Side-chain swaps in a minibinder against a Phytophthora coil-containing protein

A proline, one of two in a short loop between helices, marks one end of the binding site on this coil-containing protein from Phytophthora. The rest of the site is largely a helical strip of leucines and isoleucines bordered by charged residues. The binder was a 92-residue miniprotein with two long helices. All structures and binding outcomes were computed rather than measured.

Target sequence: MTEKLQAIRSKNAKLMETNLSLLLEIRETDTDIDEARRKLLTQCKLLENHGIPVPQHFLELLAESQQIIQGPNEP

Starting binder, the first working design: MKKLSKKEIKEIQDELDEVIKTNDRKIKQIKKEAIEILAKQIILAKKNSEDPDEKLEKYRKEIKKLLKEINKLLAKDIEFVEKVIIKLKKHN

In silico complex, binder last:
Amino acid sequence: MTEKLQAIRSKNAKLMETNLSLLLEIRETDTDIDEARRKLLTQCKLLENHGIPVPQHFLELLAESQQIIQGPNEP
Amino acid sequence: MKKLSKKEIKEIQDELDEVIKTNDRKIKQIKKEAIEILAKQIILAKKNSEDPDEKLEKYRKEIKKLLKEINKLLAKDIEFVEKVIIKLKKHN
Repeated sequence: MTEKLQAIRSKNAKLMETNLSLLLEIRETDTDIDEARRKLLTQCKLLENHGIPVPQHFLELLAESQQIIQGPNEP
Repeated sequence: MKKLSKKEIKEIQDELDEVIKTNDRKIKQIKKEAIEILAKQIILAKKNSEDPDEKLEKYRKEIKKLLKEINKLLAKDIEFVEKVIIKLKKHN
């Protein structure tokens, strides 16, 4: 009885740890997205130097990202 | 080579905007799908008294595959802009 309960508790702990790890990996992609967007902005500014304006949808994406990031740290 | 015409600039800007918009839509969809699969995994882990390891491993692999797809889409945006920059430098 006690051995079966300990096995069930150990399996549940491993499943919870796995679920938390996957959730953290999903949220870590937000960091990857932000890094890629900053890189893309730098490249788009090079295009701007060649007379191609930064696309409006991209500027809107950046504004959304800044709102989310700054909200927790700003009033 | 001459300066880019207003038409050529607009065509490049429209294509760039469409690429970014399409990939952003795909990234948002992929994140939503990954979260939905994680929710299924949590529910399955709670319901099943039998060993669900094979099905849970399948969900885990699918989530990781989706996250790798996001990184590929991010790289495609940058690669597209780099190709445009190279083309513009060739004309200069």

Swaps are in the binder, and target residues are always identified as such.

Following Q13->N, K28->G, K31->G and A45->F, the target was predicted to be bound far worse than by the working design. No reliable pose emerged. Q13 had rested on target P53 and A45 on target L15, while K28 and K31 had formed salt bridges with target E64 and D30. The glycines removed those charges and may have weakened the first helix, but no swap was isolated.

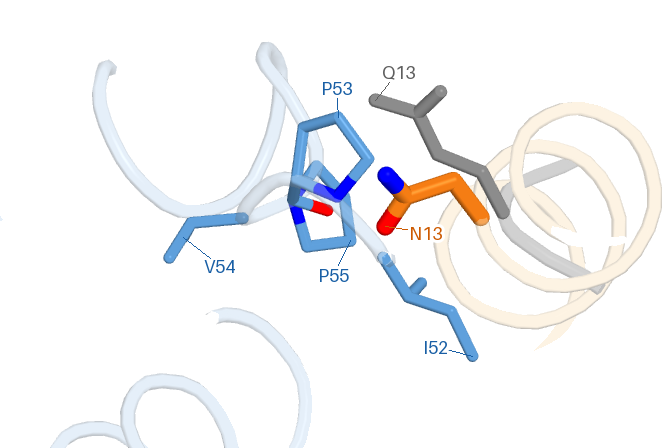
Q13->N laid onto the earlier pose near target P53 and P55, with the old side chain gray, the new one orange and target residues blue. Each close-up shows one of several predicted models, with close polar atoms joined by dashes; the description keeps to bonds found in a majority of the models.

Predicted binding after D17->H, L67->K, L74->D and L88->T deteriorated sharply, leaving no dependable pose. D17 had hydrogen-bonded to the backbone of target H57, and the leucines had covered target I26, I33 and H50, among others. Placing polar groups on this largely nonpolar face was a plausible cause.

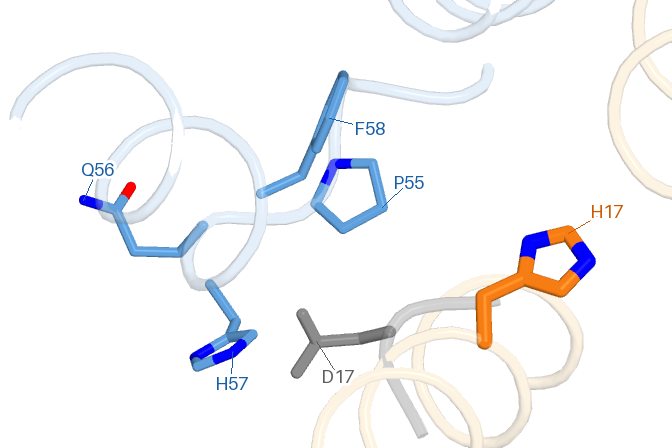
D17->H laid onto the earlier pose near target P55 and H57.

Under I12->W and I85->V, modelled affinity went down. W12 kept the contact with target I52, but the shorter V85 retained only target L47, losing target Q43 and L46. The D17 hydrogen bond also disappeared. Reduced reach at position 85 may have contributed, although the tryptophan could not be excluded.

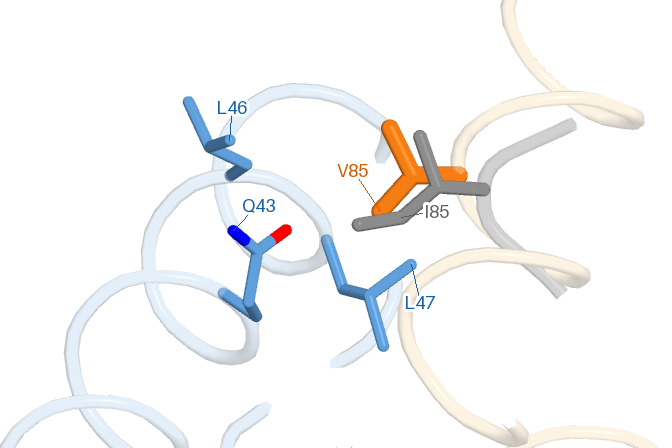
I85->V beside target Q43, L46 and L47.

Expected affinity after P52->I stood below that of the working design, and the pose became uncertain. This loop proline had only grazed target K11, so contacts explained little. Its rigid ring may have helped shape the turn between the binder's helices.

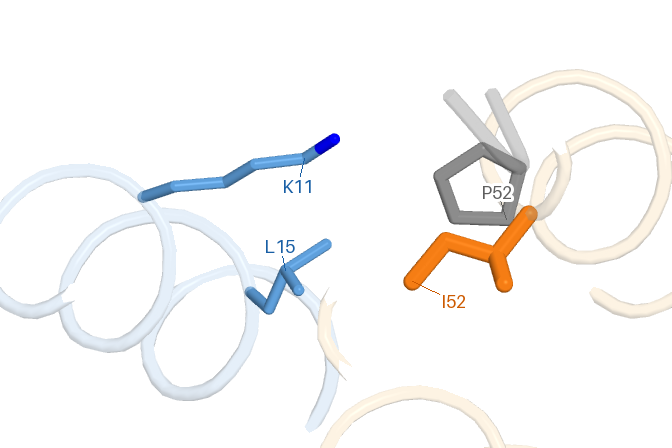
P52->I beside target K11 and L15.

I20->A, A34->K, D53->L and V81->W yielded a binder predicted to grip the target far less firmly, with no credible pose. I20 and V81 had both met target L40, A34 had faced target I26, and D53 had skimmed target K11. A cavity at position 20 or crowding at 34 or 81 could each have disrupted the fit.

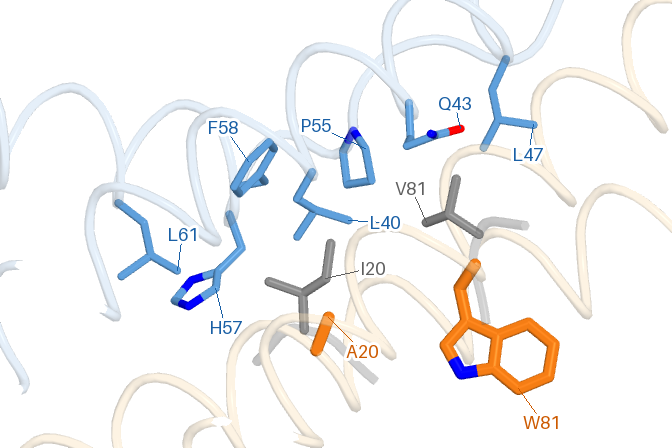
V81->W and I20->A laid onto the earlier pose near target L40, L47 and F58.

Following E11->Q and L67->I, the target was predicted to be bound about as well as before, and the working design was kept. Neither residue at position 11 made a lasting contact. I67 met target E25, I26 and T29 just as leucine had, consistent with their matching size and hydrophobicity.

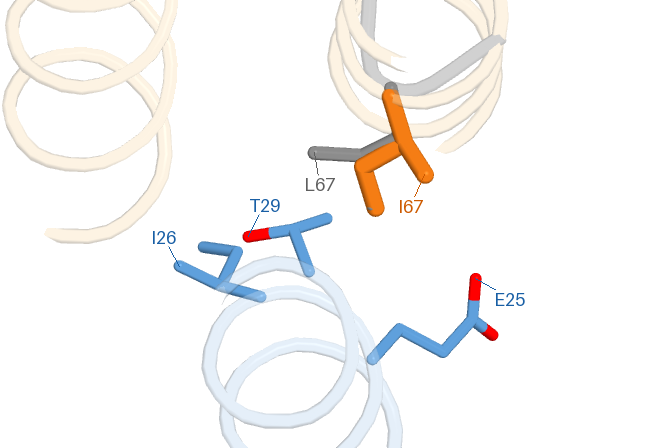
L67->I beside target E25, I26 and T29.

Computed binding after I9->N, L16->W, A45->V and L67->F deteriorated greatly, and no pose could be trusted. I9 had lain against target G51 and I52, and L16 against target P55. Positions 16, 45 and 67 all gained bulk within the interface, which suggested overcrowding without identifying a culprit.

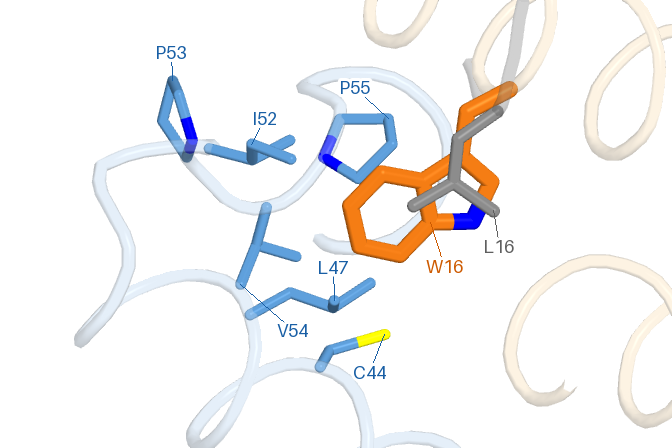
L16->W beside target L47, I52 and P55.

Under L67->Y and I78->F, predicted affinity fell steeply and the pose was unresolved. The original aliphatic side chains had fitted against target E25, I26 and T29, and against target K39, respectively. Two rigid rings may have been too much for the closely paired helices.

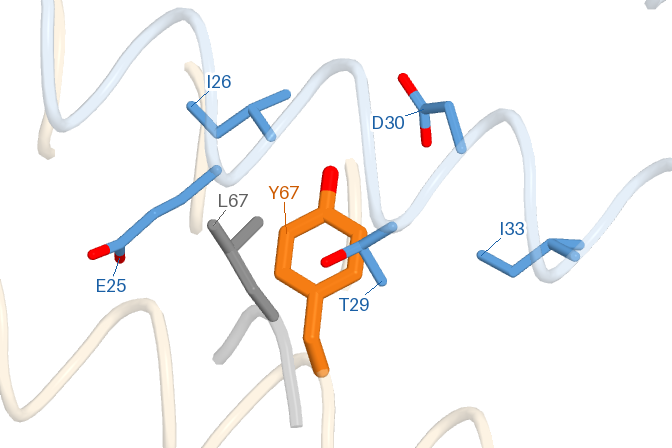
L67->Y beside target E25, I26 and T29.

Modelled affinity after L67->I and E79->S stood roughly level with that of the working design, which was retained. Isoleucine again reproduced the leucine's contacts, and position 79 stayed clear of the target. I9 slipped away from target G51 at no evident cost.

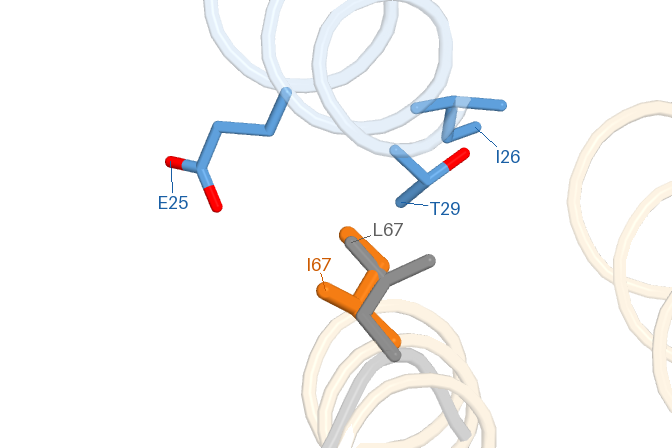
L67->I beside target E25, I26 and T29.

D24->N and K64->F yielded a binder expected to hold the target far less firmly, without a reliable pose. D24 had paired with target R37, and K64 with target E25. Neither neutral replacement could form a salt bridge, suggesting that at least one of these pairs mattered.

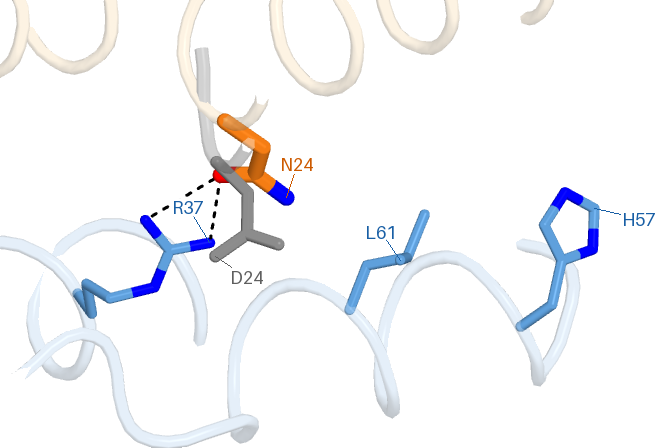
D24->N beside target R37, H57 and L61.

Following Q13->H, the target was predicted to be bound better, and this variant became the working design. Glutamine had met target P53, whereas histidine reached both target P53 and P55. Its flat ring probably suited the proline rings, and the gain came despite loss of the D17 hydrogen bond.

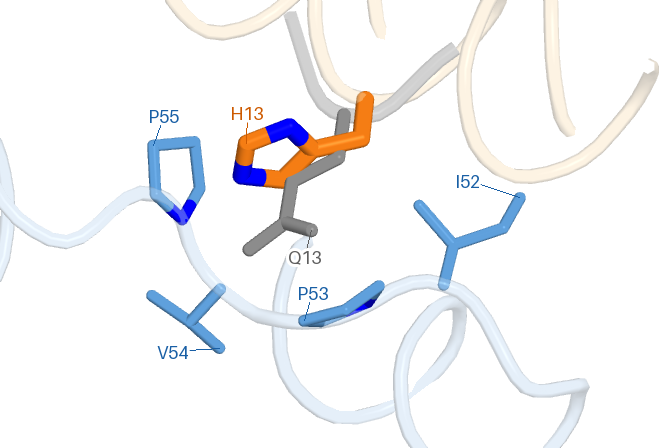
Q13->H beside target P53 and P55.

Predicted binding after L38->F remained comparable, and the swap was not adopted. Phenylalanine kept the contacts with target N19, L22 and L23 and added target I26. Binder A34 and I35 lost touch with that same isoleucine, so the ring appeared mainly to redistribute packing.

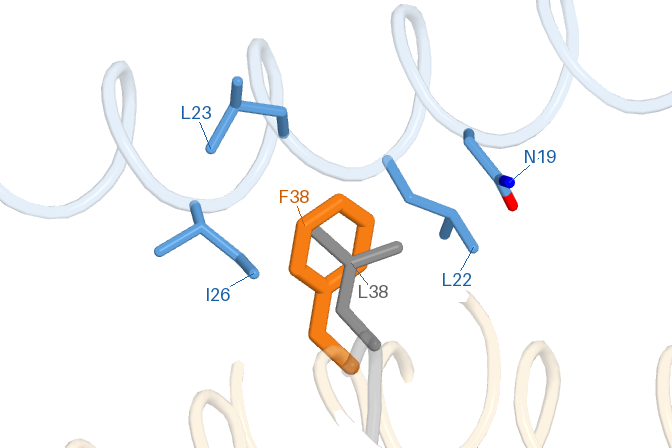
L38->F beside target N19, L22, L23 and I26.

Under D77->K, computed affinity dropped sharply and no dependable pose remained. Aspartate had sat against target L40 without forming a salt bridge. The longer, positive lysine may have crowded that spot or been repelled by nearby target R37.

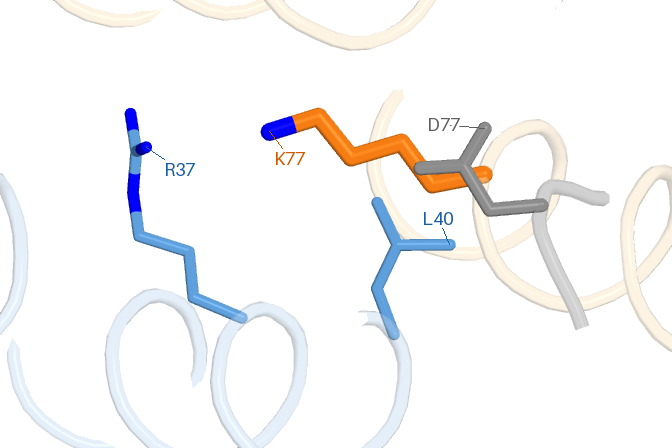
D77->K beside target R37 and L40.

Expected affinity after K64->R, L67->Y, L74->V and E82->R stood below that of the working design. R64 preserved the salt bridge with target E25, but Y67 lost contact with that glutamate, V74 no longer reached target A36, and R82 gave up a hydrogen bond to target Q43. D24 gained a hydrogen bond to target H57, while packing on target N19 and I26 thinned. The cost could not be assigned to one swap, though tyrosine at 67 was evidently compatible with a pose.

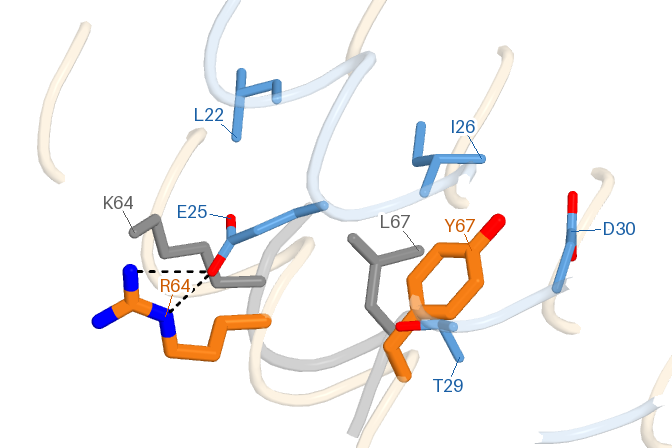
L67->Y and K64->R beside target E25, I26 and T29.

I30->A and L88->V yielded a binder predicted to grip the target more firmly, and both were carried forward. Position 30 made no persistent contact before or after. V88 kept target H50 and added target L47, perhaps because its compact branch sat closer. D17 and D24 formed hydrogen bonds to target H57, while some packing on the target loop was lost, including that of H13 on target P55. Neither swap could be credited alone.

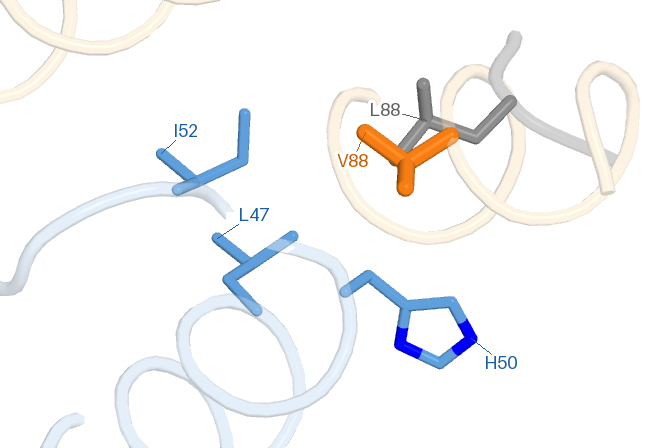
L88->V beside target L47, H50 and I52.

Following I9->K, L16->I, I20->L and K89->E, the target was predicted to be bound better still, giving a new working design. K9 added target G51 to the contact with target I52, presumably through its hydrocarbon stem. I16 settled on target P55, which leucine had only brushed, and L20 reached target L40 as well as target F58. Position 89 remained marginal to target H50. H13 regained target P55, while the hydrogen bonds to target H57 vanished. Better nonpolar fit was a likely reason, though the swaps were not separated.

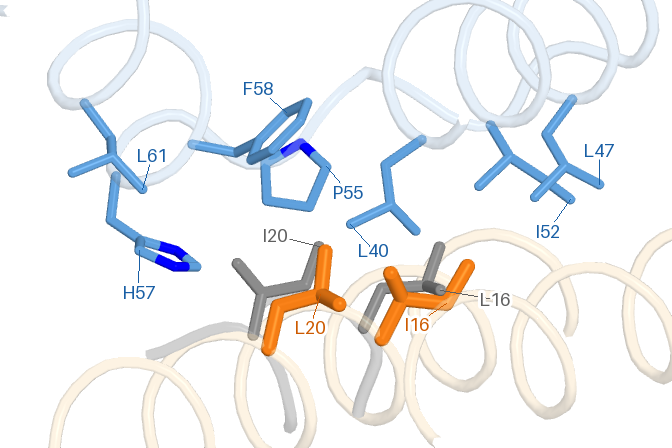
I20->L and L16->I beside target L40, P55 and F58.

Modelled binding after L56->Y remained comparable, and leucine was kept. Tyrosine held target L15 and extended to target K11, while binder R60 and K64 picked up target T18 and L22. These extra contacts brought no clear benefit.

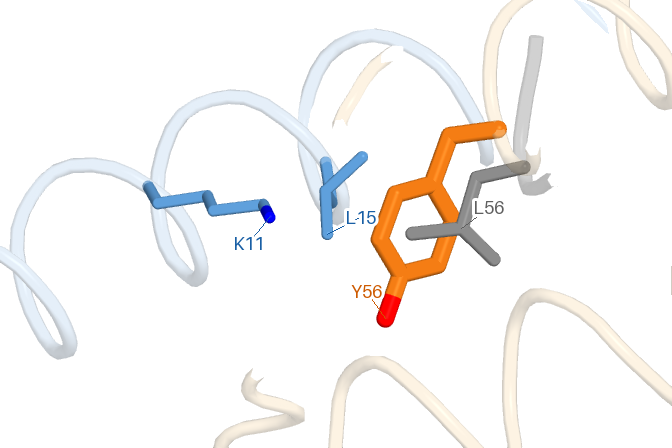
L56->Y beside target K11 and L15.

The best design overall carried I9->K, Q13->H, L16->I, I20->L, I30->A, L88->V and K89->E. It was predicted to bind far better than the starting binder, with a confidently modelled interface.

Final sequence: MKKLSKKEKKEIHDEIDEVLKTNDRKIKQAKKEAIEILAKQIILAKKNSEDPDEKLEKYRKEIKKLLKEINKLLAKDIEFVEKVIIKVEKHN

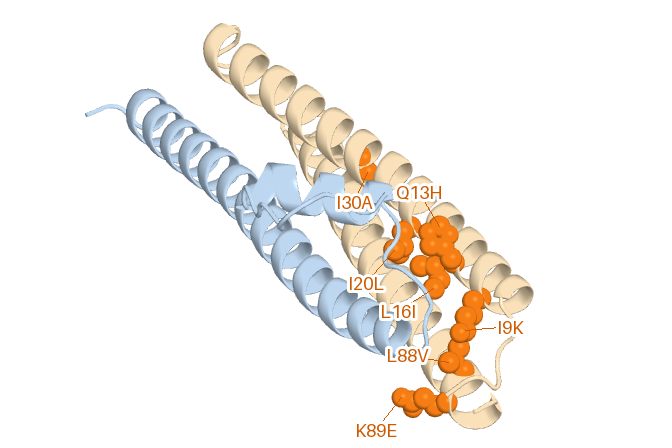
The final complex, with the target pale blue, the binder pale orange and side chains that differ from the start as orange spheres.

The predictions favored close, mostly aliphatic packing along both binder helices. At the target loop, they favored histidine at binder position 13 against target P53 and P55, the only gain traced to a single swap. The best design also placed I16 on target P55, L20 between target L40 and F58, and V88 on target L47 and H50. Binder L38, L67, L74, I78, V81 and I85 covered the target's helical strip, with isoleucine acceptable at 67 and aromatic rings tolerated without benefit at 38 and 56.

Along the edges, the favored designs kept binder D24, K31 and K64 opposite target R37, D30 and E25, and E82 hydrogen-bonded to target Q43. Hydrogen bonds to target H57 appeared dispensable. The predictions argued against lysine at 77 and isoleucine in place of binder P52. Less specifically, they disfavored combinations that removed salt bridges, shortened or charged the packing residues of the second helix, or added several bulky side chains at once.